Interviewer: The target is ribosome-binding factor A from the Parcubacteria group: MDEKRIQRIQNTIQNELGRIIQEEFDIPPKTLISITKVEISPDKQNANIYVSIFPDEKRDHTIDLLKKGAGYLKSFLEKRIRMHPIPKLHFTYDKTIAQTSRVYALMKHRDTKKSNA

The starting minibinder is: SSENDELAKEALALGYPLFEMFSQTNTNKSQFELVNDAFDLAIKFYKDLLKEDPNSETIKKSLKAAEAKQKELRATWKRMKAARAAAAQ

Predicted complex (target, then binder):
Amino acid sequence: MDEKRIQRIQNTIQNELGRIIQEEFDIPPKTLISITKVEISPDKQNANIYVSIFPDEKRDHTIDLLKKGAGYLKSFLEKRIRMHPIPKLHFTYDKTIAQTSRVYALMKHRDTKKSNA
Amino acid sequence: SSENDELAKEALALGYPLFEMFSQTNTNKSQFELVNDAFDLAIKFYKDLLKEDPNSETIKKSLKAAEAKQKELRATWKRMKAARAAAAQ
């Protein structure tokens, strides 16, 4: 399989999986997820799905949910992409784009005040 | 103050990547609120800076840019809500 075809498959999986997560997955509240990269194994049986998650305190829980839901997410991917085989999904945390903990702390403080108002 | 300047810049440094994440794969209200809150803070800090230096064209420009980006975020959210409503029919 040539590099251009592999890249197109990876881009297609990235886009379709992003939509599936948006439409079919119960993302925890106040949590942002982005798929940053998809890497398919040479035999096309496995795909590494790299995700960014914000805020960092939600990372471990959200990754765990994605890992537990990998088969569920794969079943939707099978309906959207004509590809054989459809790879097994392995979710891996990519680094967080923003590391500004004091700004996020201020956001949480304001969030509490809005909820109590 | 230099603290408000640092906080304003840090809030934008958070808000812009969060907006990018939100635009790609995240469309629920709590996700929108998270990104919008980052821009609210940036705008608050720039307004506080402007109170300290009302004639600063640099602060005015930064405030206007932050407000314009938040307006873009809110327009994006409105489009996402409309698209979801149409798909549900």
């Amino acid at each position: 399989m040539d590099e251009k075809r592999i890249q197109r498959i990876q881009n297609t999986i990235q886009n379709e999986l992003g939509r599936i997560i948006q439409e079919e997955f119960d993302i925890p509240p106040k949590t942002l997820i982005s798929i940053t990269k998809v890497e398919i194994s040479p035999d096309k049986q496995n795909a590494n799905i790299y995700v960014s998650i914000f805020p960092d305190e939600k990372r471990d829980h959200t990754i765990d949910l994605l890992k537990k839901g990998a088969g569920y997410l794969k079943s939707f991917l099978e309906k959207r992409i004509r590809m054989h085989p459809i790879p097994k999904l392995h979710f891996t945390y990519d680094k967080t784009i923003a590391q500004t903990s004091r700004v996020y702390a201020l956001m949480k403080h304001r969030d509490t005040k809005k909820s109590n108002a | 103050s230099s603290e408000n300047d640092e906080l304003a810049k840090e809030a934008l440094a958070l808000g812009y990547p969060l907006f990018e994440m939100f635009s790609q794969t995240n469309t629920n209200k709590s996700q929108f609120e998270l990104v919008n809150d980052a821009f609210d803070l940036a705008i608050k800090f720039y307004k506080d800076l402007l109170k300290e230096d009302p004639n600063s064209e640099t602060i005015k420009k930064s405030l206007k840019a932050a407000e314009a980006k938040q307006k873009e975020l809110r327009a994006t959210w409105k489009r996402m809500k409309a698209a979801r409503a149409a798909a549900a029919q």

Designer: All structures and binding effects here are computed, not measured, and may be mistaken.

Interviewer: What does methionine in place of the binder's Leu34 do?

Designer: It is predicted to strengthen binding. This second-helix position keeps the target's Lys30, Leu32 and Phe54 and trades Met107 for Pro55, while binder Met21 gains Phe54. A flexible side chain may settle more easily here. This becomes the best design so far.

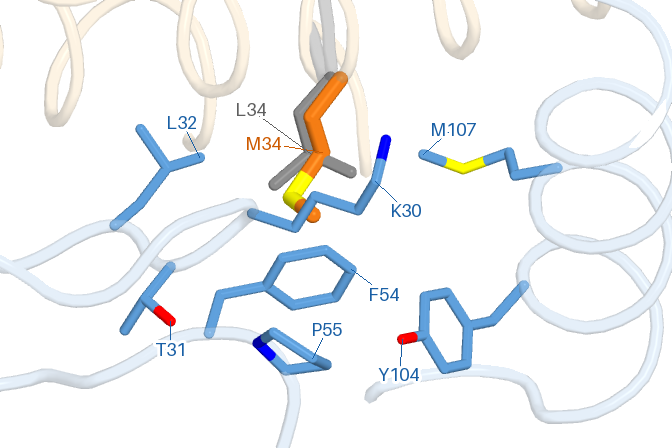
Methionine in place of Leu34 near Leu32, Phe54 and Pro55, with the old side chain gray, the new orange and target residues blue. Throughout, dashed lines are the polar contacts of just the one model drawn; some don't hold up in repeat predictions, and the text doesn't count them.

Interviewer: On that design, what about leucine in place of Gly15 and histidine in place of Pro17?

Designer: The pair is predicted to strengthen binding, and both carry forward. His17 keeps the target's Ile97 and adds a hydrogen bond to Ser52, while Leu15 makes no lasting contact. Replacing glycine and proline may steady the first helix, but the binder also shifts position, so the credit can't be assigned.

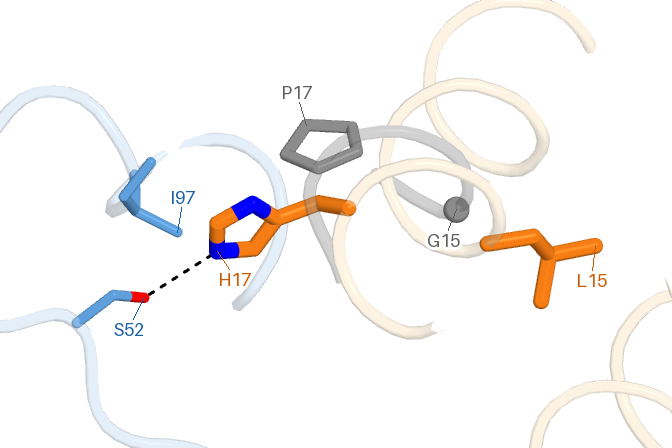
Histidine in place of Pro17 and leucine in place of Gly15, with target Ser52 and Ile97.

Interviewer: And phenylalanine in place of Ala42?

Designer: That is predicted to weaken binding. The ring reaches beyond the target's Met107 to Val103 and Tyr104, but binder Leu7 and Leu14 lose contacts and His17 loses its hydrogen bond. The bulk may displace the first helix.

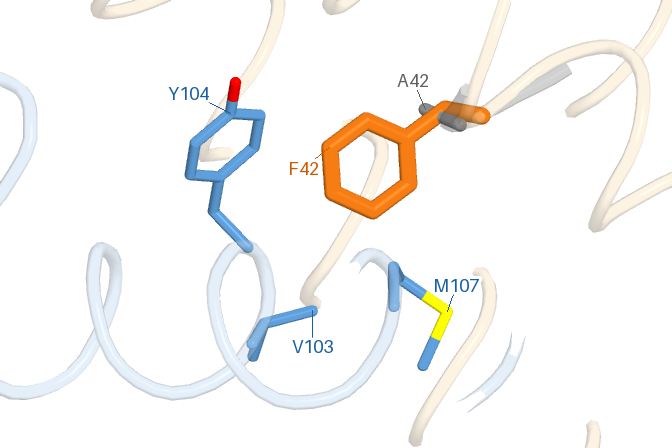
Phenylalanine in place of Ala42, with target Val103, Tyr104 and Met107.

Interviewer: Threonine in place of Leu14, with aspartate in place of Phe45?

Designer: Together they are predicted to weaken binding greatly. Thr14 hydrogen-bonds to the target's Gln99 backbone but loses Phe54 and Tyr104. Asp45 exchanges the target's Met107 and Arg110 for Leu106. Both substitutions remove nonpolar surface, a likely cost.

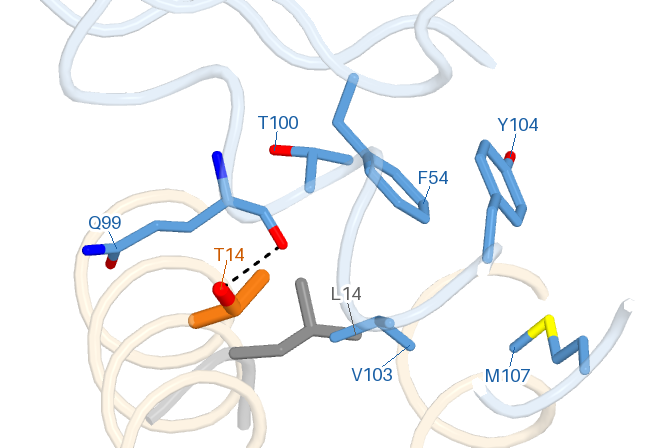
Threonine in place of Leu14, with target Phe54, Gln99 and Tyr104.

Interviewer: How does lysine in place of Leu14 fare?

Designer: It is predicted to weaken binding. Lysine still meets the target's Phe54, Thr100 and Tyr104 but loses Val103, and its charge probably suits this greasy patch poorly.

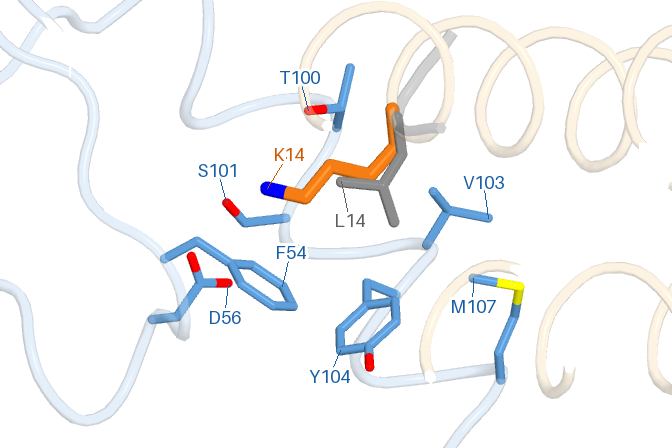
Lysine in place of Leu14, with target Phe54, Thr100, Val103 and Tyr104.

Interviewer: Take threonine in place of Met21, with aspartate in place of Phe45.

Designer: This candidate is predicted to weaken binding sharply. Met21 spans the target's strands, touching Leu32, Ile33, Ser34, Ser52, Ile53 and Phe54; short threonine keeps only Leu32 and Ser34. Asp45 forms a salt bridge with target Arg110 but gives up Met107. Either loss could matter.

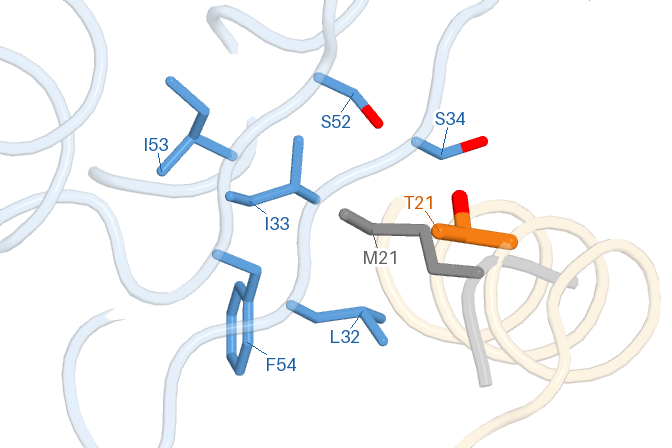
Threonine in place of Met21, with target Leu32, Ser34 and Phe54.

Interviewer: What about methionine in place of Leu18?

Designer: The substitution is predicted to weaken binding. Both side chains touch the target's Phe54, so the contacts don't explain it.

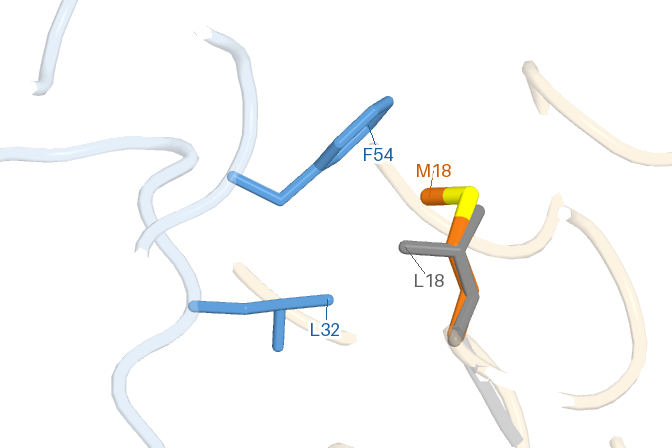
Methionine in place of Leu18, with target Leu32 and Phe54.

Interviewer: Phenylalanine in place of Met34, plus arginine in place of Phe45?

Designer: They are predicted to weaken binding a great deal. Phe34 trades the target's Thr31 and Leu32 for Pro55 and Tyr104. Arg45 loses the target's Met107 and Arg110 and only grazes Leu106. Repulsion from Arg110 may contribute, though neither substitution is isolated.

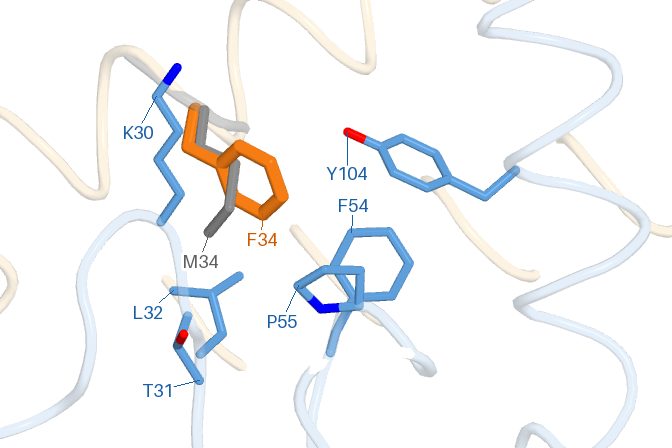
Phenylalanine in place of Met34, with target Leu32, Pro55 and Tyr104.

Interviewer: Glutamine in place of His17 and tryptophan in place of Met34?

Designer: These are predicted to weaken binding. Gln17 hydrogen-bonds to the target's Thr100, abandoning Ser52 and Ile97. Trp34 keeps methionine's contacts and adds target Pro55. The visible loss is at position 17, but the large ring could also fit awkwardly.

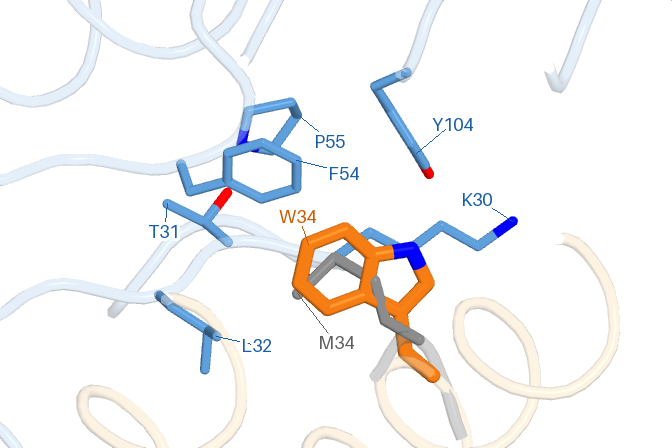
Tryptophan in place of Met34, with target Leu32, Phe54 and Pro55.

Interviewer: What happens with histidine in place of Thr25 and isoleucine in place of Ala38?

Designer: Predicted binding stays about the same, so neither is kept. His25, in the binder's loop, adds the target's Asn15 and Arg19 to Gly18 and Gln22, and Ile38 rests against target Phe54 and Tyr104. Losing the hydrogen bond from binder His17 may offset those gains.

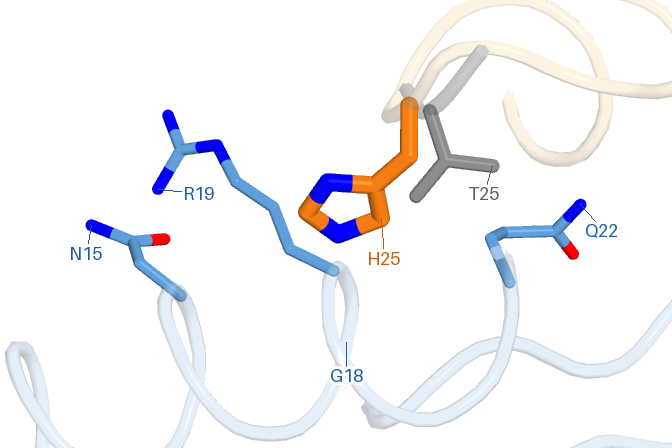
Histidine in place of Thr25, with target Asn15, Gly18, Arg19 and Gln22.

Interviewer: Phenylalanine in place of Leu14, with tryptophan in place of Met21?

Designer: The combination is predicted to weaken binding severely. Phe14 adds the target's Met107, but Trp21 retains only Leu32 and Ser34, and binder His17 and Gln24 lose their hydrogen bonds. Tryptophan may be too bulky to lie along the strands, though Phe14 could share the blame.

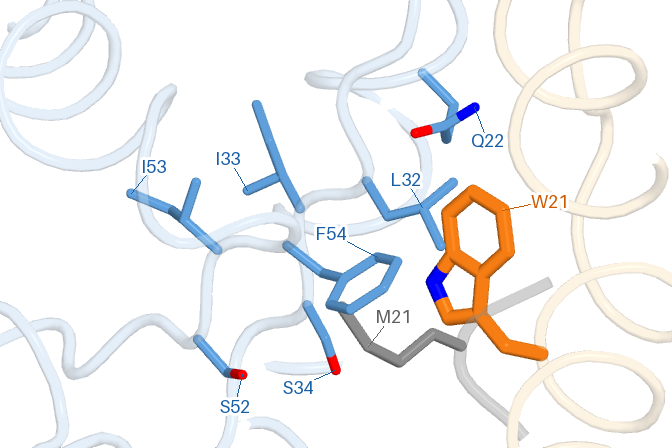
Tryptophan in place of Met21, with target Leu32, Ser34, Ser52 and Phe54.

Interviewer: And glutamate in place of Gln31, with leucine in place of Phe45?

Designer: That pair is predicted to weaken binding. Glu31 gives up hydrogen bonds to the target's Gln22 and Thr31 backbone, bonding to the Lys30 backbone instead. Leu45 preserves phenylalanine's partners, which tentatively points to position 31.

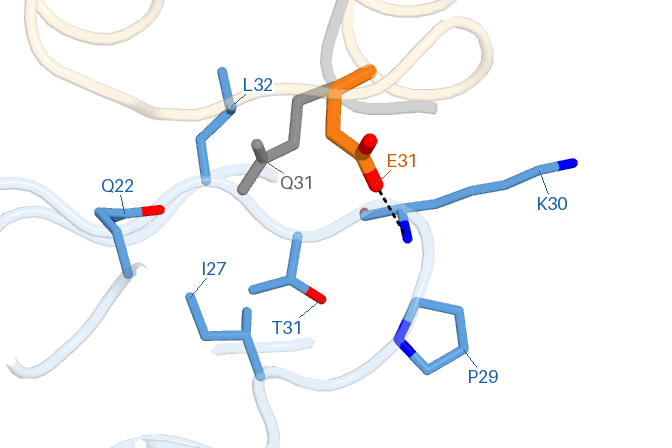
Glutamate in place of Gln31, with target Gln22, Lys30 and Thr31.

Interviewer: Lysine in place of His17 and phenylalanine in place of Leu18?

Designer: They are predicted to weaken binding considerably. Lys17 keeps the target's Ile97 but loses the Ser52 bond. Phe18 adds target Leu32 and Tyr104, yet binder Met21 comes away from Ile53 and Phe54, perhaps crowded by the ring.

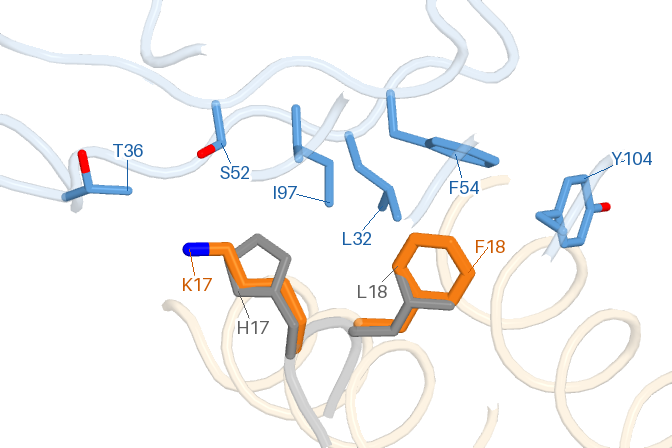
Phenylalanine in place of Leu18 and lysine in place of His17, with target Ser52, Phe54 and Ile97.

Interviewer: What of glutamate in place of Leu18, with glycine in place of Asn28?

Designer: This is predicted to weaken binding drastically, and the binder can't be placed reliably, so the new contacts are unknown. A charge beside the target's Phe54 may be costly, and glycine could loosen the loop where Asn28 brushed target Gln22.

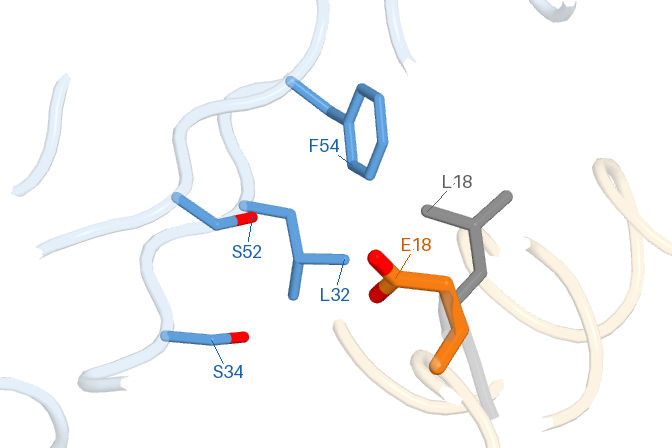
Glutamate in place of Leu18, with target Leu32 and Phe54.

Interviewer: Glutamate in place of Ser30, with leucine in place of Met34?

Designer: Together they are predicted to strengthen binding, giving a new best design so far. Ser30 only skims the target's Lys30, whereas Glu30 lies against Pro29 and Lys30 and hydrogen-bonds to the Lys30 backbone. Leu34 keeps target Thr31 and Phe54, drops Lys30 and Leu32, and gains Pro55. Methionine was favored earlier, so glutamate may supply the gain, but the surroundings have changed too.

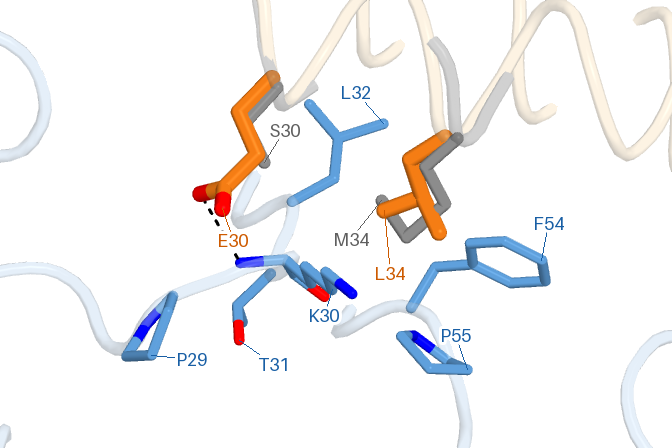
Leucine in place of Met34 and glutamate in place of Ser30, with target Pro29, Lys30, Phe54 and Pro55.

Interviewer: From there, what does phenylalanine in place of Leu18 do alone?

Designer: Even alone, it is predicted to weaken binding greatly. It still touches the target's Phe54, while binder Glu30 loses Pro29. The contacts explain little; this position may need leucine's shape.

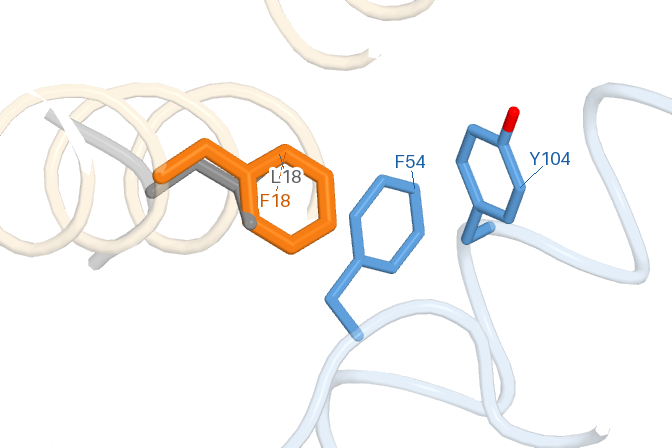
Phenylalanine in place of Leu18, with target Phe54 and Tyr104.

Interviewer: Valine in place of Leu14 and glycine in place of Asp48?

Designer: Predicted binding is essentially unchanged, and neither carries forward. Val14 loses the target's Phe54, but binder Ala38 picks it up, possibly compensating. Gly48 forfeits a salt bridge to target Lys114, which seems dispensable here.

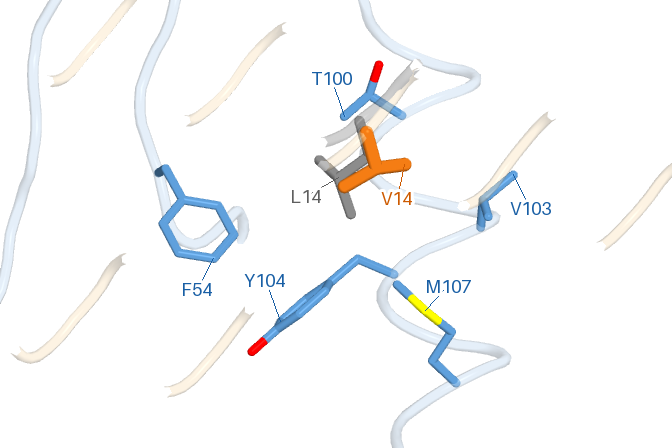
Valine in place of Leu14, with target Phe54, Thr100, Val103 and Tyr104.

Interviewer: Arginine in place of Lys44, with leucine in place of Glu52?

Designer: They are predicted to leave binding much as it is, and aren't kept. Arg44 preserves the salt bridge to the target's Asp111, while Leu52 loses the one to Arg110. That edge pairing may be worth little.

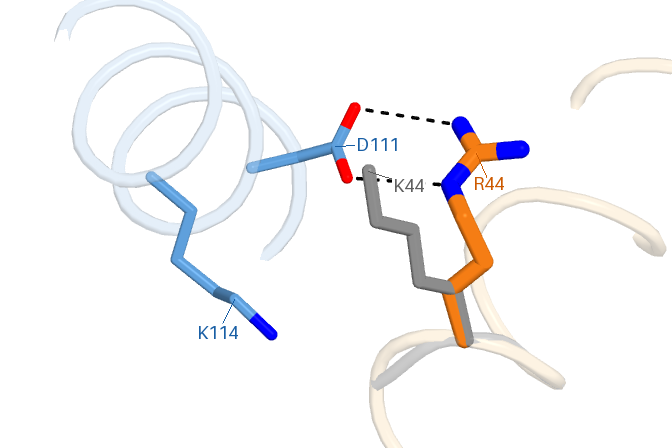
Arginine in place of Lys44, with target Asp111 and Lys114.

Interviewer: And phenylalanine in place of Gln31?

Designer: It is predicted to weaken binding sharply. The ring still touches the target's Leu32 but cannot hydrogen-bond to Gln22 or the Thr31 backbone, and binder Thr25, Glu30 and Leu34 all lose contacts. Glutamine's amide probably anchors this region.

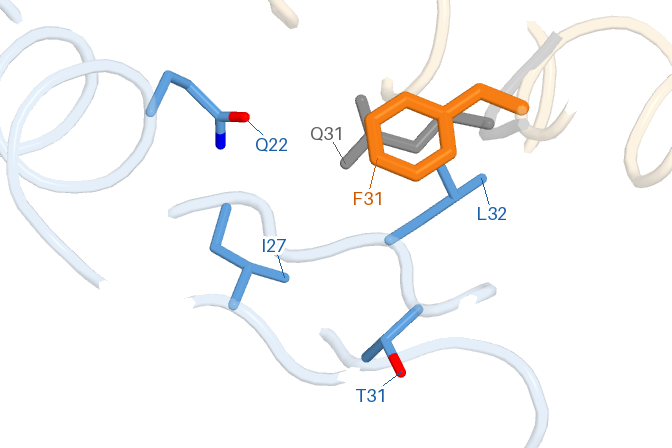
Phenylalanine in place of Gln31, with target Gln22, Thr31 and Leu32.

Interviewer: Which design comes out best overall?

Designer: The one carrying Leu15, His17 and Glu30, with the original Leu34 restored. It is predicted to bind far more strongly than the start, with a confidently modelled interface. Its sequence is: SSENDELAKEALALLYHLFEMFSQTNTNKEQFELVNDAFDLAIKFYKDLLKEDPNSETIKKSLKAAEAKQKELRATWKRMKAARAAAAQ

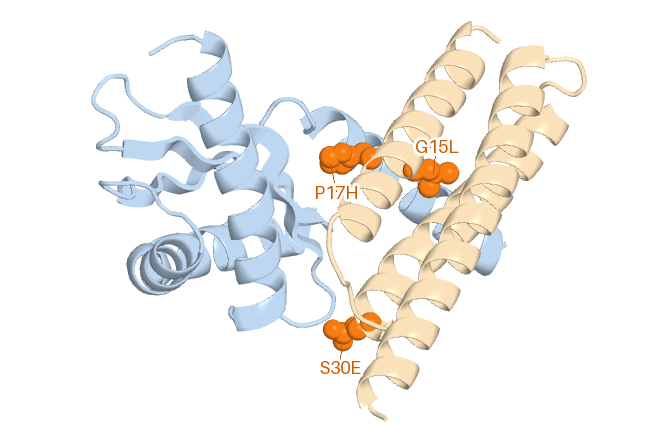
The final complex, with the target pale blue, the binder pale orange and side chains that differ from the start as orange spheres.

Interviewer: What does this target want from a binder?

Designer: The predictions favor aliphatic side chains around the target's Phe54: binder Leu18, Met21 across the strands, leucine or methionine at 34, and leucine or perhaps valine at 14, facing Val103 and Tyr104. Binder Leu41 and Phe45 cover the target helix around Met107, and small Ala42 is preferred to a ring.

They also favor well-placed hydrogen bonds: binder His17 to target Ser52, Glu30 to the Lys30 backbone, and especially Gln31 to Gln22 and the Thr31 backbone. The edge salt bridges from binder positions 48 and 52 look optional. They argue against charge at 14 and phenylalanine at 18, 31 or 42. On evidence from paired substitutions only, they also disfavor charge at 18 or 45 and much smaller or bulkier residues at 21.